The target was a bacterial type II toxin-antitoxin system VapC family toxin.

Target sequence: MKIILFDAHAILRWTQKERGYQKVKNLLIACRDQSATGYMNQINLGEVYYKTIRAVGIDRAKEFLENFFRLPVQIILPDSELIWSASEIKASYSISYADCFAAATALRLKATILTGDPEFKKLVSLVPIEWLS

Starting minibinder sequence: GRRVRELEREARRILARVDAPPEFKDILAGTISMAADGGDEELLERLIPVLEAALDPGRIPQAEPEAFELNLDAMQYN

Folding the sequences together gives this model.
């Protein structure tokens, strides 16, 4: 069974119908069908939220968030251990702190990160990555 | 527009008649709301026959794959 961690970039590709969005949609369907297990760190969902506010305004973004919580994707809240793990990754890799939370979460869950963001090339030796085209 | 509101009302009227678990109906209600708020007449027009098919007594769906897929489409913008 595939264990997927959705990063903010993947969700935004899907919401904006950008290249590779069908793969994100298909994996969300796989999570509903229980042929995959889907996770997302709430820090990264927060990135989706503020970018959605910028794109379509706060009322539409709140509706998106409410519907996102009903999807078959488990939301991971950061605890102290996850914060320390993300901070250690931040010290070793020149990536955003939010991406460090994605990496730390994937390590904890033994998940593959779904992303199309080339910055994640810096993490290929640390976590498995499934690339969007 | 007026057309979007008419399609929304029709979709909600049909949904009220669907005999399905509350969580399934909540998903569809959300789909209708997001499509209407986005002015997406085409999505609402596609959704109505799916909802009408769900009224079939021999096929009352608990979680139709087509309904979930339409909800995902309604969460997209532009």
């Amino acid at each position: 069974m595939k264990i997927i961690l959705f990063d903010a970039h993947a969700i935004l590709r899907w919401t904006q119908k950008e290249r590779g969005y069908q793969k994100v949609k298909n994996l969300l369907i796989a999570c509903r069908d229980q042929s995959a297990t889907g996770y997302m760190n709430q820090i990264n969902l927060g990135e989706v939220y503020y970018k959605t506010i910028r794109a379509v305004g706060i009322d539409r973004a709140k509706e998106f968030l409410e519907n996102f919580f009903r999807l078959p994707v488990q939301i991971i809240l950061p605890d102290s251990e996850l914060i320390w793990s993300a901070s250690e990754i931040k010290a070793s890799y020149s990536i955003s702190y939010a991406d460090c939370f994605a990496a730390a979460t994937a390590l904890r869950l033994k998940a593959t990160i779904l992303t199309g963001d080339p910055e994640f090339k810096k993490l290929v030796s640390l976590v498995p990555i499934e690339w969007l085209s | 527009g007026r057309r979007v509101r008419e399609l929304e009302r029709e979709a909600r009227r049909i949904l009220a008649r669907v005999d399905a678990p509350p969580e399934f109906k909540d998903i569809l209600a959300g789909t209708i709301s997001m499509a209407a708020d986005g002015g997406d007449e085409e999505l609402l027009e596609r959704l109505i026959p799916v909802l009408e098919a769900a009224l079939d007594p021999g096929r009352i769906p608990q979680a139709e794959p087509e309904a979930f897929e339409l909800n995902l489409d309604a969460m997209q913008y532009n």

All structures and effects described here were computed from models of the binding interface, and none was measured.

The first mutant, F68->W with A74->K, was disfavored by the calculation relative to the starting design. Both changes lay in helix 4 of the binder, where one enlarged an aromatic side chain and the other replaced a methyl group with a long, positively charged one. Neither the starting design nor the mutant could be placed reliably on the target, so no contacts were available to explain the difference. The starting design remained the parent.

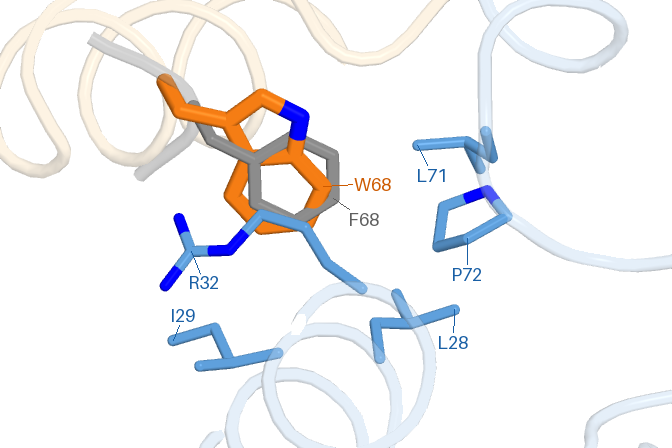
Binder change F68->W near target L28, I29, R32, L71 and P72, with the old side chain in gray, the new one in orange and target residues in blue. Only one of the repeated predictions is pictured each time, with dashes for its possible hydrogen bonds; the discussion ignores those that don't recur across predictions.

P65->R with Y77->I gave a poorer predicted binder. The first change put a flexible, charged residue in place of a proline in helix 4, and the second removed the ring and hydroxyl of a tyrosine in the binder's C-terminal loop. The placement on the target was still uncertain, leaving the decline unexplained.

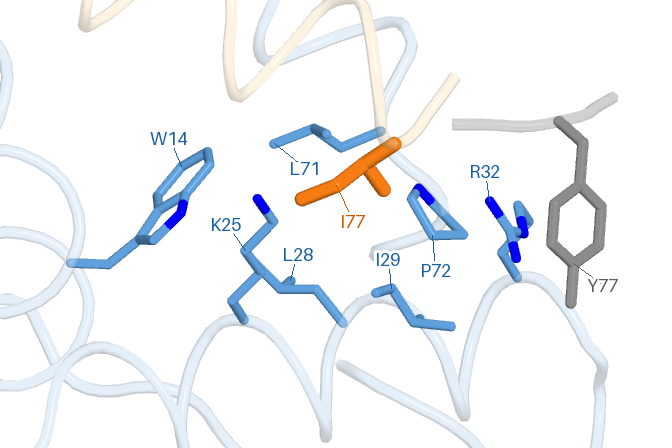
Binder change Y77->I, with the old binder laid onto the new pose and target W14, K25, L28, I29, R32, L71 and P72 drawn.

Combining F68->P and L72->F, both in helix 4, was predicted to be damaging. Proline lacks the backbone amide hydrogen that a helix uses for hydrogen bonding, so it may have disturbed the binder's own structure. Without a dependable model of either complex, however, the loss could not be traced to either change.

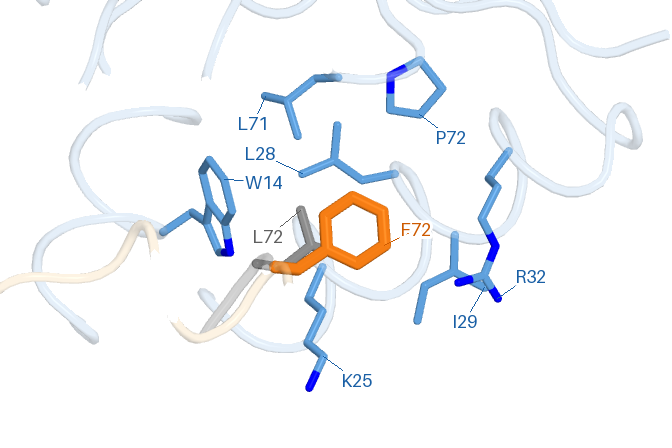
Binder change L72->F, shown with target W14, K25, L28, I29, R32, L71 and P72.

A mutant carrying P65->W and Q76->L was less likely to bind, by the model. These changes added hydrophobic surface to helix 4 and the loop after it, but the binder still found no well-defined position on the target. There were again no contacts to interpret, and the parent was retained.

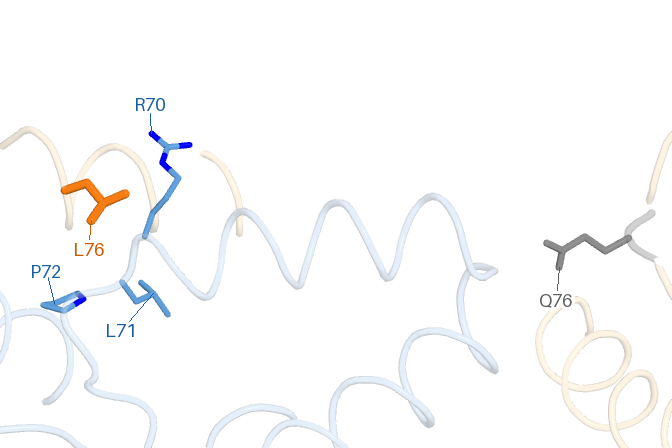
Binder change Q76->L, with the old binder laid onto the new pose and target R70, L71 and P72 drawn.

The pair D37->R and G38->S, in helix 2, was strongly favored by the calculation. The complex now had a well-defined arrangement, in which binder R37 formed a salt bridge with target E63 and binder S38 lightly brushed target R60. The original aspartate would have brought negative charge toward E63, so its replacement plausibly relieved a repulsion as well as adding an attraction. Serine is also less flexible than glycine and may have steadied the helix. The two contributions could not be separated, and both changes were carried forward in the new parent.

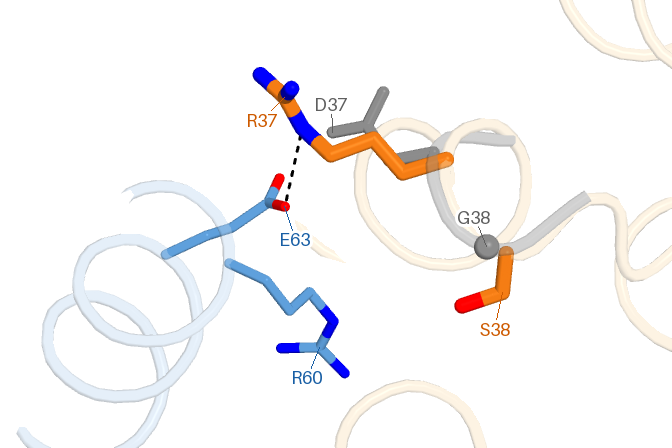
Binder changes D37->R and G38->S beside target R60 and E63.

D26->Q with A74->Y was predicted to be severely damaging. In the parent, D26 of helix 2 rested against target R70, a suitable neighbor for an acidic side chain, whereas the neutral Q26 kept no consistent target contact. In helix 4, A74 had made a backbone hydrogen bond to target R60, while Y74 instead packed against target E63 and hydrogen-bonded to it. Elsewhere, binder S33 lost its hydrogen bond to E63, and target R60 lost both its packing with binder M34 and its hydrogen bond to the backbone of binder M75. A new backbone hydrogen bond from binder N78 to target K17 did not compensate. The bulky tyrosine may have displaced its neighbors, although the change at position 26 could also have contributed.

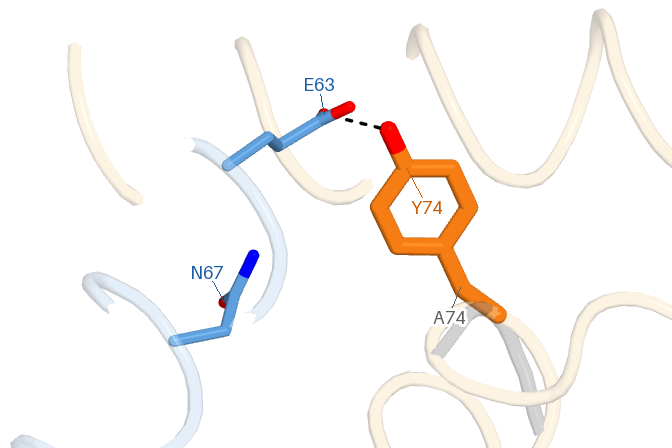
Binder change A74->Y, shown with target E63 and N67.

F68->S together with M75->V produced a much poorer predicted binder. In the parent, binder F68 lay against target L28, I29, R32, L71 and P72. Binder M75, also in helix 4, reached a largely aromatic patch formed by target W14, F64, N67, F68 and L71. The mutant could no longer be positioned with confidence. A small polar serine and a short branched valine probably left too much of these hydrophobic surfaces uncovered.

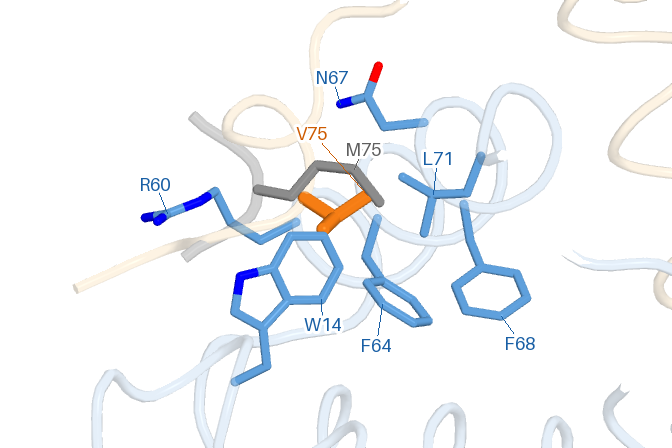
Binder change M75->V among target W14, R60, F64, N67, F68 and L71.

The calculation heavily disfavored G30->A with S33->R. Both original residues were small and faced the target from helix 2, with G30 just grazing target E63 and N67, and S33 donating a hydrogen bond to E63. With the larger residues, the defined binding mode was lost. Arginine might have been expected to pair with E63, but the result suggested that there was little room where the binder and target helices approached each other.

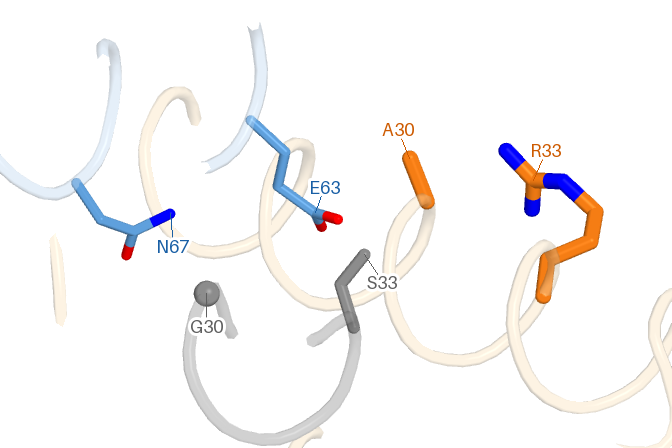
Binder changes S33->R and G30->A near target E63 and N67, with the mutant laid onto the parent's pose.

With E64->R and M75->T in helix 4, the binder was far less likely to bind, by the model. Binder E64 had made only glancing contact with target R32, and arginine would have set like charges close together. Threonine was shorter and more polar than the methionine that had packed against target W14, F64 and their neighbors. No reliable complex emerged. This agreed with the valine mutant in suggesting that short side chains did not suit position 75, though each was accompanied by another change.

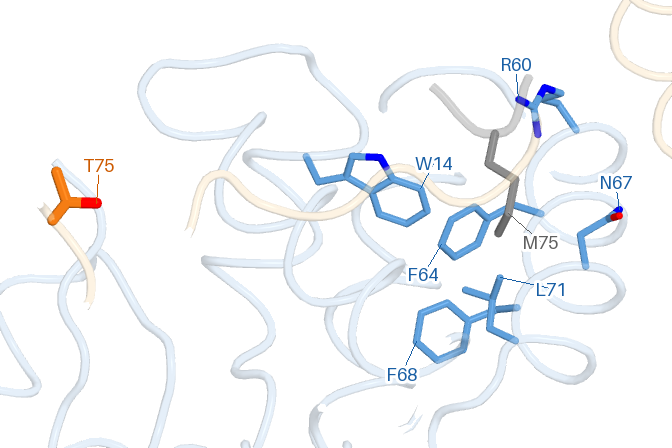
Binder change M75->T near target W14, R60, F64, N67, F68 and L71, with the mutant laid onto the parent's pose.

M34->K and Y77->N were together predicted to be highly damaging. Binder M34, in helix 2, had packed along target R60, E63 and N67. Binder Y77, in the terminal loop, had lain against target T15, Q16, T52, A55 and V56, with a hydrogen bond to Q16 and a backbone-to-backbone hydrogen bond with T15. The mutant had no settled position on the target. Asparagine could in principle have kept the backbone bond but lacked the ring's broad surface, and lysine would have introduced positive charge close to R60.

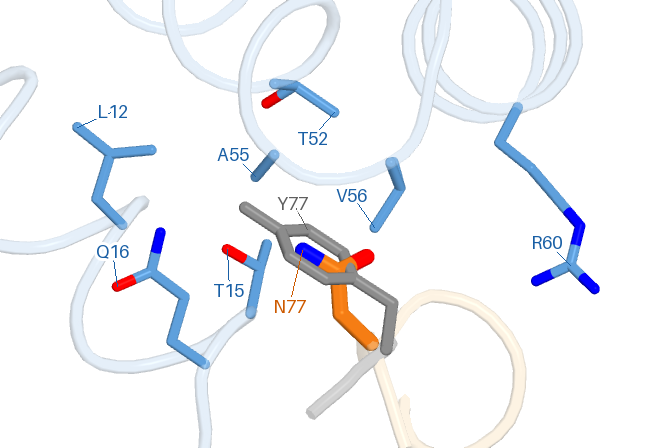
Binder change Y77->N, shown with target L12, T15, Q16, T52, A55, V56 and R60.

F68->W, this time paired with Y77->E, yielded a far poorer predicted binder, and the model again failed to place it reliably. Tryptophan preserved the aromatic character of binder F68 but may have fitted badly among target L28, I29, R32, L71 and P72. Glutamate put a charge where the tyrosine ring had covered the uncharged surface around target T15, A55 and V56. Either change could have accounted for the loss.

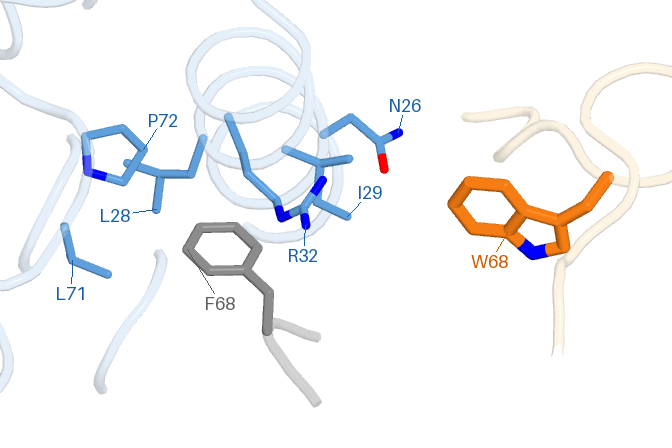
Binder change F68->W near target N26, L28, I29, R32, L71 and P72, with the mutant laid onto the parent's pose.

The helix 4 changes E64->D and P65->T were disfavored by the calculation. Both original residues had been in only marginal contact with target R32. D64 formed a salt bridge with that arginine, while T65 had no persistent partner on the target. At the same time, binder D26 lost its packing against target R70, and the backbone of binder M75 lost its hydrogen bond to target R60. A salt bridge gained at the edge of the interface apparently did not make up for these more distant losses, and the parent was kept.

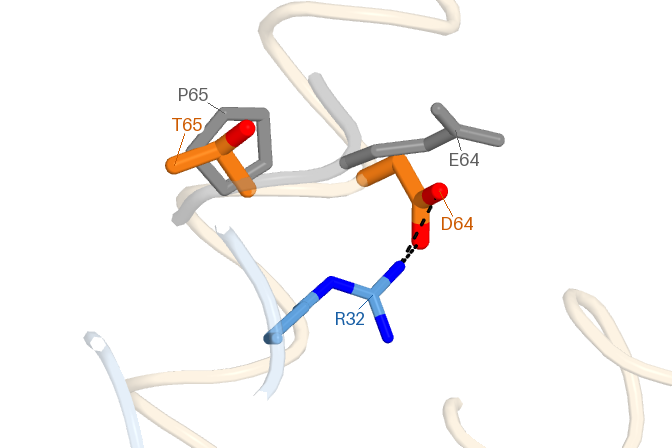
Binder changes E64->D and P65->T beside target R32.

N71->F with M75->F, also in helix 4, was predicted to be advantageous. Binder N71 had hydrogen-bonded to target N67, whereas F71 packed against target N67, R70 and L71. Binder F75 occupied the same patch as the methionine, made of target W14, F64, N67, F68 and L71, though without the backbone hydrogen bond to R60. Binder L72 shifted its packing from target L71 to I29, binder M34 lost contact with target R60, and binder F68 lost contact with target L28. The gain despite these losses suggested that large, flat rings suited this hydrophobic part of the target, but neither phenylalanine was tested alone. Both were carried forward, and this mutant became the parent.

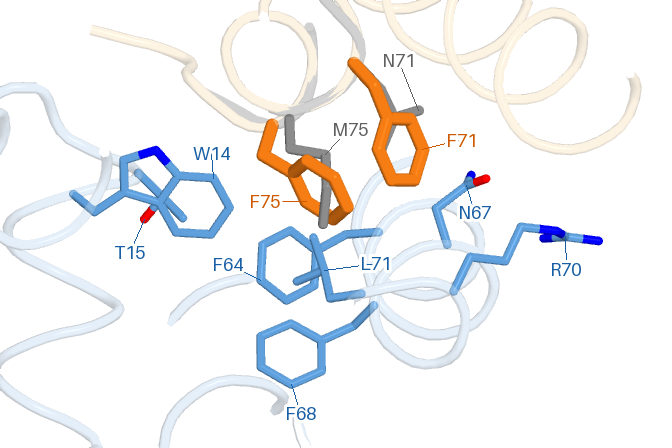
Binder changes M75->F and N71->F, shown with target W14, T15, F64, N67, F68, R70 and L71.

A mutant with S33->Y and L72->Y was much less likely to bind, by the model. In the parent, S33 of helix 2 hydrogen-bonded to target E63, and L72 of helix 4 sat against target W14, L28 and I29. With the two tyrosines, the complex was no longer well defined. As with arginine earlier, a large residue at position 33 may have crowded the interface, and the tyrosine at 72 may have been too bulky or too polar for the leucine's hydrophobic site.

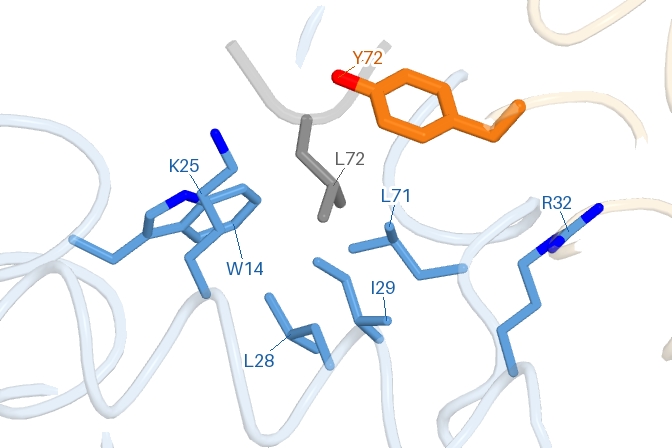
Binder change L72->Y near target W14, K25, L28, I29, R32 and L71, with the mutant laid onto the parent's pose.

R37->F with F71->Y was predicted to be tolerated, performing about as well as the parent. Binder R37 had packed against target R60 and formed the salt bridge with E63, whereas F37 lay against target D59 and R60. Binder Y71 kept the packing with target N67 and L71, lost that with R70, and added hydrogen bonds to the side chain and backbone of N67. Elsewhere, binder D26 gained a salt bridge with target R70, binder M34 regained contact with target R60, and binder L72 reached target K25. The salt bridge to E63 was therefore dispensable in this setting, perhaps because the new contacts offset it. Neither change was carried forward.

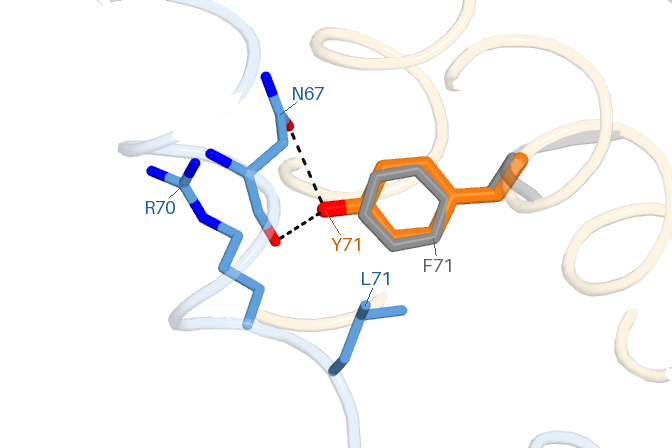
Binder change F71->Y beside target N67, R70 and L71.

S38->V with F71->I gave a poorer predicted binder. In helix 2, valine made only slight contact with target R60, just as serine had. In helix 4, I71 merely grazed target L71, where the phenylalanine had spanned N67, R70 and L71. Binder L72 recovered its packing against target L71, but this was not enough. The contacts pointed to the missing ring as the likelier cause, although valine's weak helix preference could also have mattered.

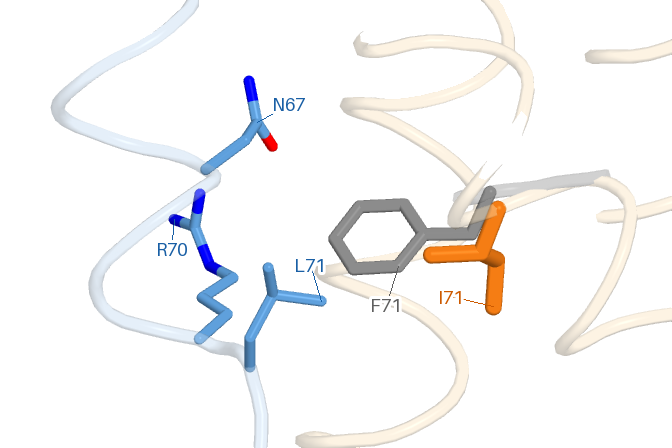
Binder change F71->I beside target N67, R70 and L71.

The best design overall carried D37->R, G38->S, N71->F and M75->F. It was a far better predicted binder than the starting design, and its interface was modelled with confidence.

Final minibinder sequence: GRRVRELEREARRILARVDAPPEFKDILAGTISMAARSGDEELLERLIPVLEAALDPGRIPQAEPEAFELFLDAFQYN

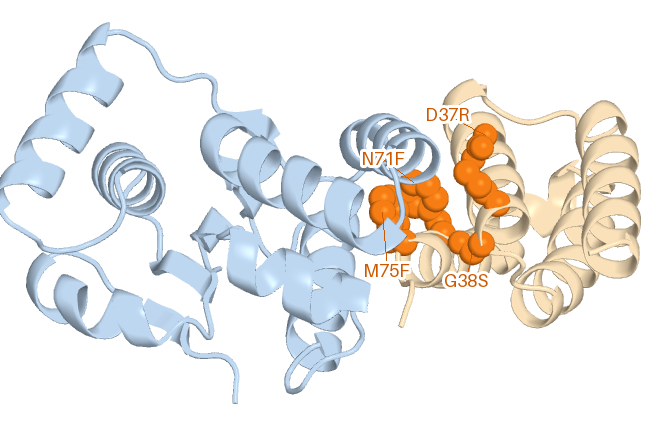
The final complex, with the target in pale blue, the binder in pale orange and the side chains that differ from the starting design as orange spheres.

The predictions favored a binder that presented large hydrophobic side chains from helix 4, although the paired changes left each position's preference an inference. Binder F75 filled the patch around target W14, F64, F68 and L71, and an aromatic residue at binder position 71 covered target N67 and L71. Binder L72 met target W14, L28 and I29, and binder F68 met target I29, R32 and P72. Alongside them, binder E69 packed against target K25 and binder D73 formed a salt bridge with it. In the terminal loop, binder Q76 hydrogen-bonded to the backbone of target W14, while Y77 supplied a ring and hydrogen bonds at target T15 and Q16.

On helix 2, the calculation favored small residues at positions 30 and 33, with S33 hydrogen-bonding to target E63, along with methionine at 34 and an acidic residue at 26 near target R70. Position 37, next to S38, accommodated arginine or, in the presence of Y71, phenylalanine, and both designs were predicted to do far better than the start with its aspartate and glycine. The substitutions to avoid, judging from the disfavored mutants, were short side chains at binder position 75, isoleucine at 71, loss of the ring at 77, replacement of F68 with either smaller or larger residues, and added bulk at 33, 72 or 74.